# A helical minibinder against a Streptomyces ABM domain

The target is an ABM domain-containing protein from Streptomyces, and the sequence used may be just one domain of it. Its binding site is mostly helical, bordered by loop and strand, and mixes small hydrophobic patches with several glutamates.

Target sequence: MIARSWKVWTTVELAEQVAPYLERTGVGRARDTAGNQGAILMRRPAADGTVEFWLLTFWESEEAIRAFAGDDVGRAVLYPEDEAHFTRAAAEVDHFAVVTEG

Starting binder, 91 residues: GPETEEEREEREEIVSEALKLFKIHLDAIRKRVEEGGGKSEEAKADLLAEFASIIARHQAFMAKNPDFANNPEAQELLGELIDAYEELLNQ

Folding the sequences together gives this model.
């Protein structure tokens, strides 16, 4: 199982609009892709006063990730609407082999 | 081929949602300025940086979305963002 880790930031004032946007465009689209094993969306205050959103998606294989993200799996899946929602978004995505699930 | 009515409505909703979000962000910064957030040089610099960020994102969205770029409300909002930046800068 592979964990795919992506982060975005927005203002405190926009956080209530960004959460459902990420639920629809990040969580929803990942869960609708064959080979997805789950998704977790988390948030916390950031040091600069923004709100950090962390999207973790879980995949059975790299092939499943390519079905979601395209051939360049290390690049974030971005949408035109992102510019209105995020003050900053990671352009690159980290991948981890899952060693243990609790 | 010709655009369907559903496709046109989706494009219009993208523009409407973007306008709403940019306005929410602008109003939040204006409120912080009114509450005295621009009184120290550090707080003023932080707010100016945030205005610059909104302006840059608005312009980036215009570059990627012709319907938004050509929308009179979007053009007016960019002017409001720039005016609010300049007003704070000159305090």
């Amino acid at each position: 199982m592979i964990a795919r880790s992506w982060k975005v930031w927005t203002t405190v004032e926009l956080a209530e609009q960004v959460a459902p946007y990420l639920e629809r465009t990040g969580v929803g689209r990942a869960r609708d892709t064959a080979g997805n094993q789950g998704a977790i969306l988390m948030r916390r205050p950031a040091a600069d006063g923004t709100v950090e959103f962390w999207l973790l998606t879980f995949w059975e294989s790299e092939e499943a990730i390519r079905a979601f993200a395209g051939d360049d799996v290390g690049r974030a899946v971005l949408y035109p609407e992102d510019e209105a929602h995020f003050t900053r978004a990671a352009a690159e995505v980290d991948h981890f082999a899952v060693v243990t699930e609790g | 081929g010709p655009e369907t009515e559903e496709e046109r409505e989706e494009r219009e909703e993208i523009v409407s949602e973007a306008l709403k979000l940019f306005k929410i962000h602008l109003d939040a910064i204006r409120k912080r300025v009114e509450e005295g957030g621009g009184k120290s040089e550090e707080a003023k610099a932080d707010l100016l940086a945030e205005f610059a960020s909104i302006i840059a994102r608005h312009q980036a969205f215009m570059a990627k979305n012709p319907d938004f770029a050509n929308n009179p409300e979007a053009q007016e909002l960019l002017g409001e963002l720039i005016d609010a930046y300049e007003e704070l800068l000159n305090q």

The binder's first helix lies across target T11, E13, L14, Q17, E81, A84 and H85, while its second meets P80, E81, E83 and T87. All structures here are models, and every effect on binding comes from a calculation on the interface rather than an experiment. Mutations are always in the binder, and each trial is built on and compared with the running best.

## The helices beside target P80 to H85

Trial 1 makes E17->D, and predicted binding is weaker. Binder E17 hydrogen-bonds to target H85, whereas the aspartate variant cannot be placed reliably on the target. The charge is unchanged, so the shorter reach is the likely problem. The starting design remains the running best.

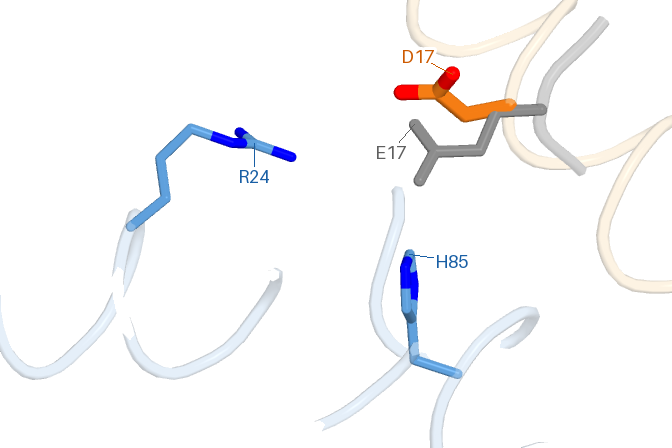
E17->D near target R24 and H85, with the old side chain in gray, the new one in orange and target residues in blue. Here and below, any dashes link polar atoms that lie close in one sampled model; the discussion ignores those that don't recur across predictions.

In trial 2, F61->M is computed to be strongly favorable. The phenylalanine rests against target P80, E81 and E83, and methionine keeps only the glutamates. Other contacts appear, however: binder F22 and R57 now pack against target E83, and binder E17 against target H85. A slimmer, flexible side chain probably lets the surrounding residues settle closer. M61 is carried forward.

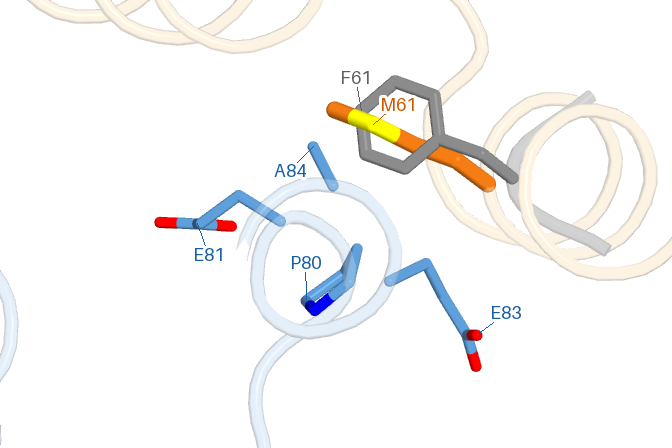
F61->M with target P80, E81, E83 and A84.

## Along the second helix

Trial 3 introduces Q59->K, which strengthens predicted binding. Neither side chain makes a lasting contact with the target, so the contacts offer no explanation. A longer-range attraction to this acidic surface is conceivable. K59 joins the running best.

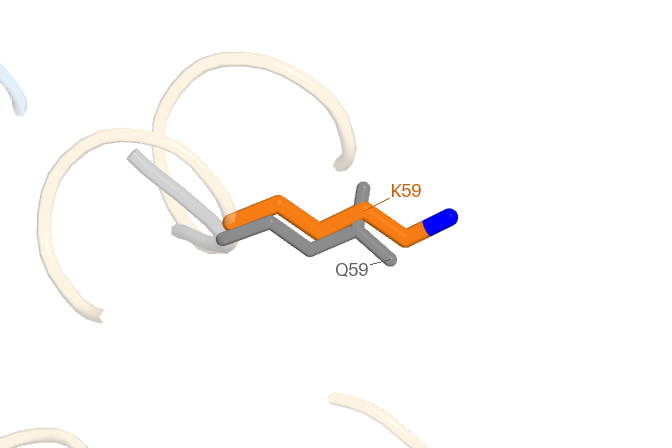
Q59->K, with no target residue near enough to draw.

Trial 4 combines E41->P/S53->N/N65->S, and the set is computed to be favorable. Binder N53 gains a hydrogen bond to the backbone of target T87, where serine had no steady partner. Position 41 stays off the interface, loop position 65 still only grazes target P80, and binder E17 loses its packing against target H85. The new bond is an appealing explanation, but no variant isolates its contribution. All three mutations are kept.

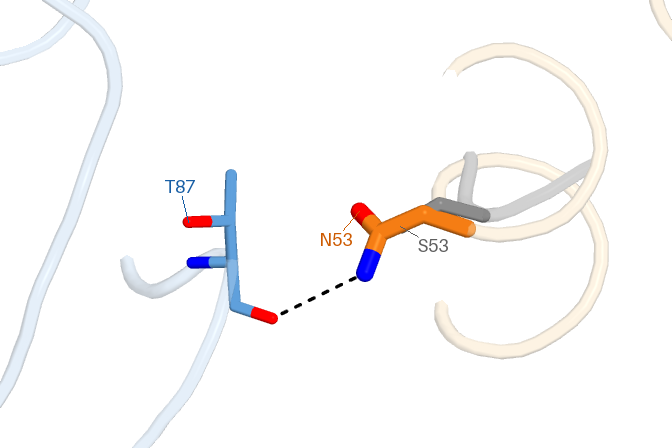
S53->N beside target T87.

## Both helices around target E83 to T87

With E17->N/R57->S/M61->Y in trial 5, predicted binding is much weaker. In the running best, binder E17 forms a salt bridge with target R24 as well as its bond to H85. Binder R57 hydrogen-bonds to the backbone of target E83 and lies against E83, F86 and T87, while binder M61 covers target E81 and E83. The variant has no dependable bound arrangement. It shortens two long polar side chains and restores a ring at 61, and any of these could be responsible.

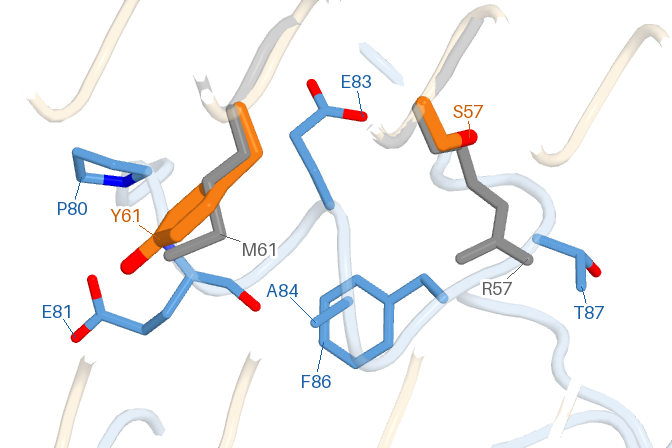
R57->S and M61->Y, overlaid on the earlier design's pose, with target P80, E81, E83, A84, F86 and T87.

Trial 6 tests F22->L, which is computed to be strongly unfavorable. Binder F22 spans target E83 and A84, but leucine reaches only A84. Hydrophobicity alone seems insufficient here, and the broad ring is probably needed to cover both residues. F22 stays.

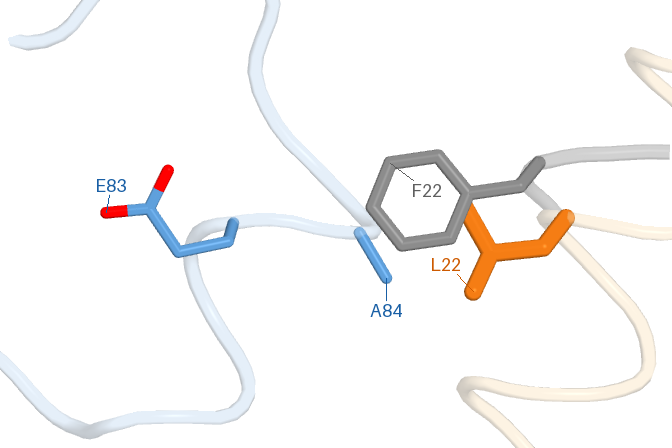
F22->L with target E83 and A84.

Trial 7, N53->Y, greatly weakens predicted binding. Tyrosine preserves the hydrogen bond to the target T87 backbone and adds packing on that residue, and binder E17 regains its packing on target H85. These contacts do not account for the loss, though a bulky ring may be awkward at this edge of the site. N53 is retained.

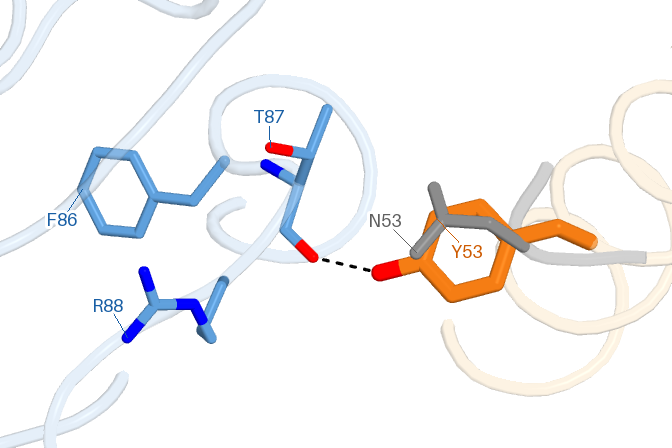
N53->Y near target F86, T87 and R88.

In trial 8 the mutations are E17->D/A18->Q/A60->G, and together they are computed to be highly unfavorable. Binder D17 holds neither target R24 nor H85. Binder Q18 only brushes target E81 and A84, and G60 gives up most of the alanine's contact with target E83. Binder I14 also comes away from target E81. The aspartate echoes trial 1, and glycine may loosen the helix, but the shares cannot be separated. None is kept.

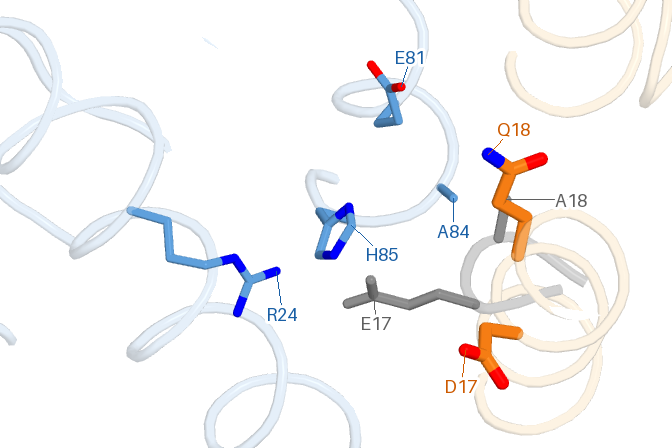
A18->Q and E17->D with target R24, E81, A84 and H85.

Trial 9 makes R57->E, and predicted binding becomes far weaker. The arginine bonds to the target E83 backbone and packs along E83, F86 and T87; with glutamate, the model finds no convincing docking. A carboxylate cannot donate that hydrogen bond and would bring negative charge to an acidic patch, either of which could explain the result. R57 stays.

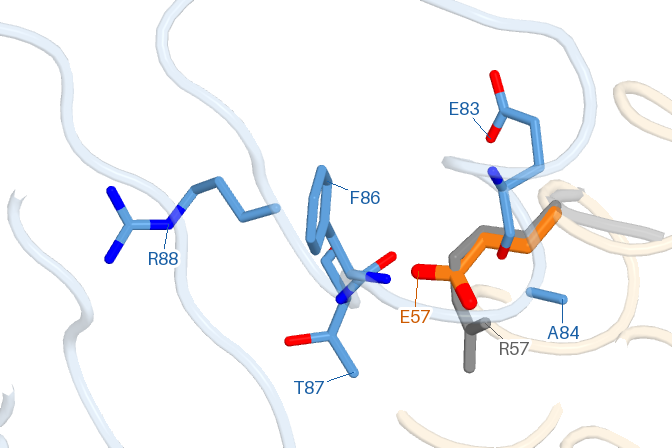
R57->E, overlaid on the earlier design's pose, with target E83, A84, F86, T87 and R88.

## The periphery of the interface

Trial 10 brings I29->L/G38->A/A43->E, with essentially no change in predicted binding. None of these binder positions holds a contact with the target before or after, which fits a neutral result. The running best is unchanged.

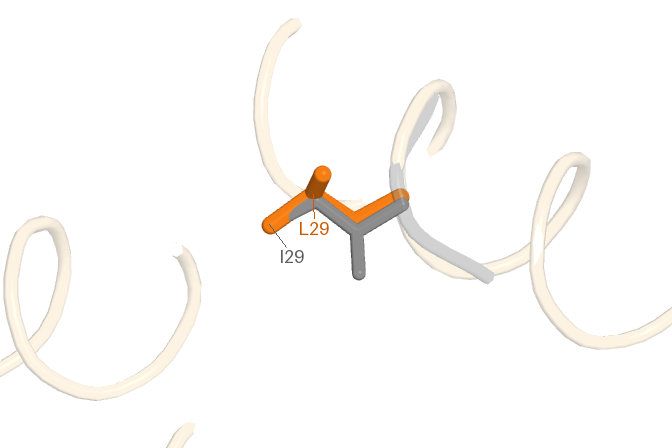
I29->L, with no target residue within drawing range.

For trial 11, E50->R is computed to be unfavorable. Binder E50 lightly touches target T11, while the arginine just reaches target D48 instead. Elsewhere, binder R57 gains a salt bridge with target E83, but binder I24 loses its packing on target E13. The binder may shift slightly, at a cost the new ion pair does not repay. E50 is retained.

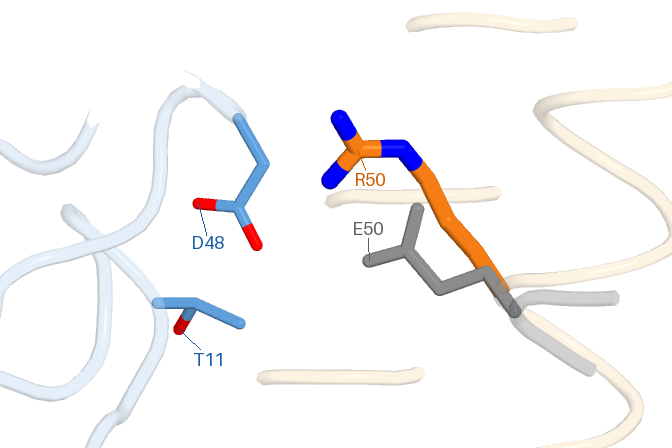
E50->R with target T11 and D48.

## The two helical faces, from target E13 to T87

Trial 12 is E17->Q, and predicted binding is about the same. The binder's glutamine gives up the links to target R24 and H85 and hydrogen-bonds to the target's own Q17. Set beside the aspartate in trial 1, this suggests that reach and a polar tip matter more than charge. The running best keeps E17.

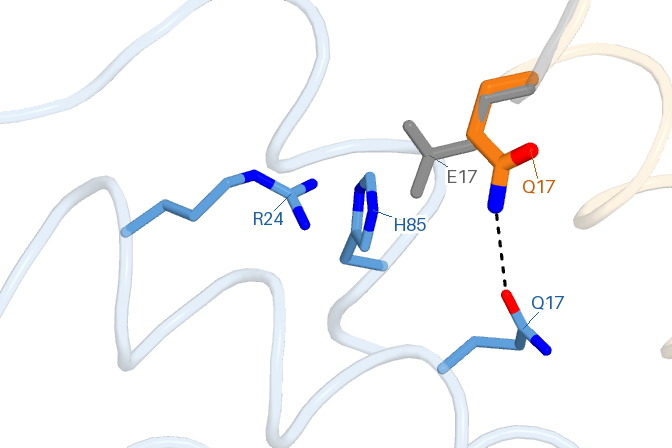
Binder E17->Q with target Q17, R24 and H85.

A28->E, in trial 13, is computed to be very unfavorable. Binder A28 sits against target E13, and glutamate keeps that contact while bringing two negative charges together. Binder I24 loses target E13, and binder N53 loses its bond to the target T87 backbone. Repulsion and added bulk plausibly disturb the seating of both helices. A28 stays.

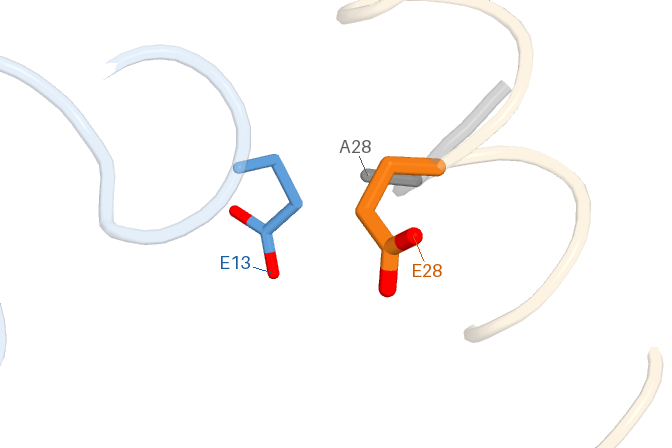
A28->E beside target E13.

Trial 14 substitutes A60->P, leaving predicted binding much weaker. The alanine packs against target E83, but the proline variant yields no trustworthy complex. Proline lacks a backbone NH and probably distorts the second helix right beside binder R57, M61 and K64. It is not adopted.

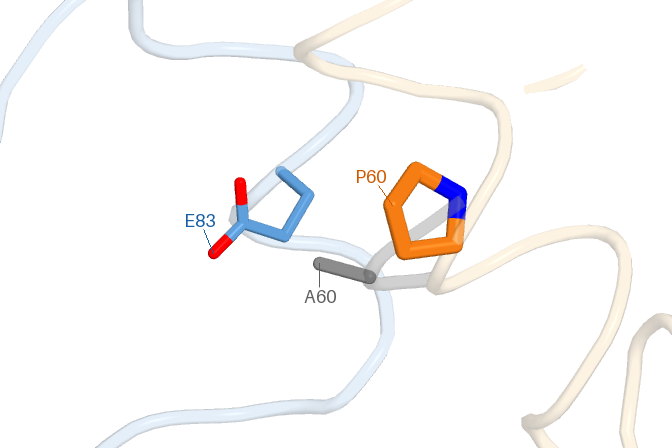
A60->P beside target E83.

In trial 15, H25->W/N53->H/R57->V is computed to be strongly unfavorable. Binder H25 ordinarily packs on target T11 and L14, while binder N53 and R57 bond to the target backbone at T87 and E83. The variant's position on the target is uncertain. Losing the arginine would fit trial 9, but the larger rings at 25 and 53 may also contribute. The set is dropped.

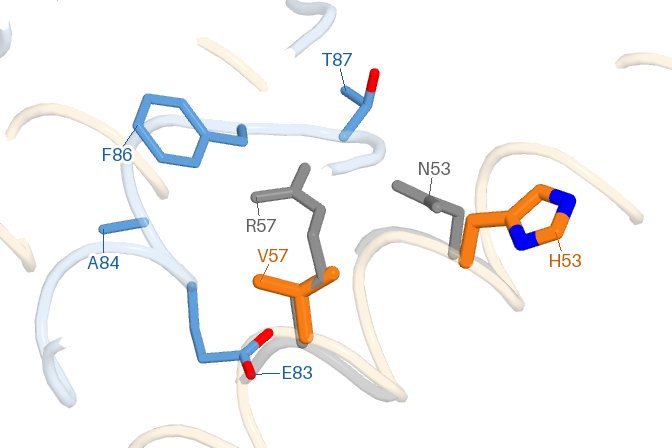
R57->V and N53->H, overlaid on the earlier design's pose, with target E83, A84, F86 and T87.

Trial 16 makes L21->M, which is computed to be roughly neutral. Methionine covers the same target residues as leucine, L14, Q17, A84 and H85, and binder E17 picks up packing on target H85. Either aliphatic side chain appears to fill this space adequately. L21 remains.

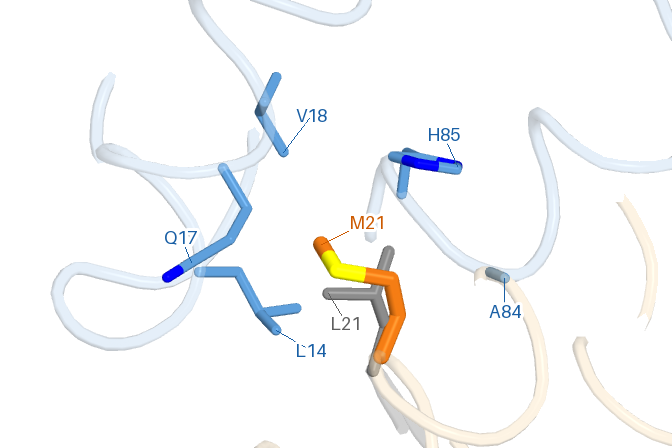
L21->M with target L14, Q17, V18, A84 and H85.

## The interface as a whole

The best design overall comes from trial 4 and carries E41->P/S53->N/Q59->K/F61->M/N65->S. Its predicted binding is much stronger than the starting design's, and its interface is modelled with confidence.

Final sequence: GPETEEEREEREEIVSEALKLFKIHLDAIRKRVEEGGGKSPEAKADLLAEFANIIARHKAMMAKSPDFANNPEAQELLGELIDAYEELLNQ

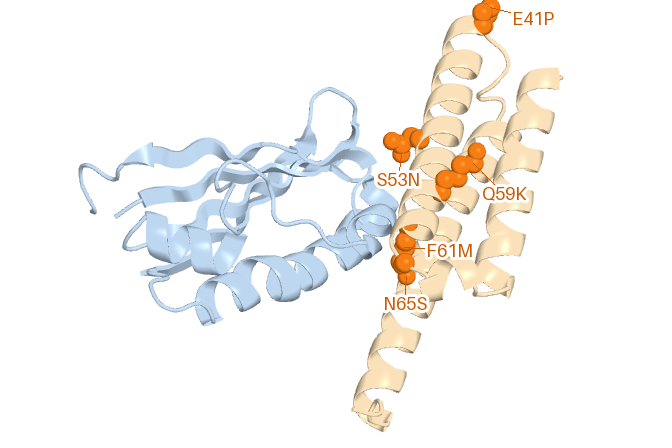
The final complex, with the target in pale blue, the binder in pale orange and side chains that differ from the start as orange spheres.

On the binder's first helix, the predictions favor an aromatic ring at 22 over target E83 and A84, leucine or methionine at 21, and a long polar side chain, glutamate or glutamine, at 17. Small, uncharged A28 suits the spot against target E13. Binder I14, I24 and H25 complete this face, though none was varied alone.

On the second helix, they favor arginine at 57 against target E83, F86 and T87, alanine at 60, and flexible methionine rather than phenylalanine at 61. Binder N53 bonds to the target T87 backbone, and the untested K64 pairs with target E83. Lysine is preferred to glutamine at 59, despite making no direct contact.

The predictions argue against glutamate at binder 28 or 57, where it faces the target's own acids, and against aspartate at 17, leucine at 22, arginine at 50, tyrosine at 53 and proline at 60. Close, complementary fit appears to matter more here than simply adding contacts.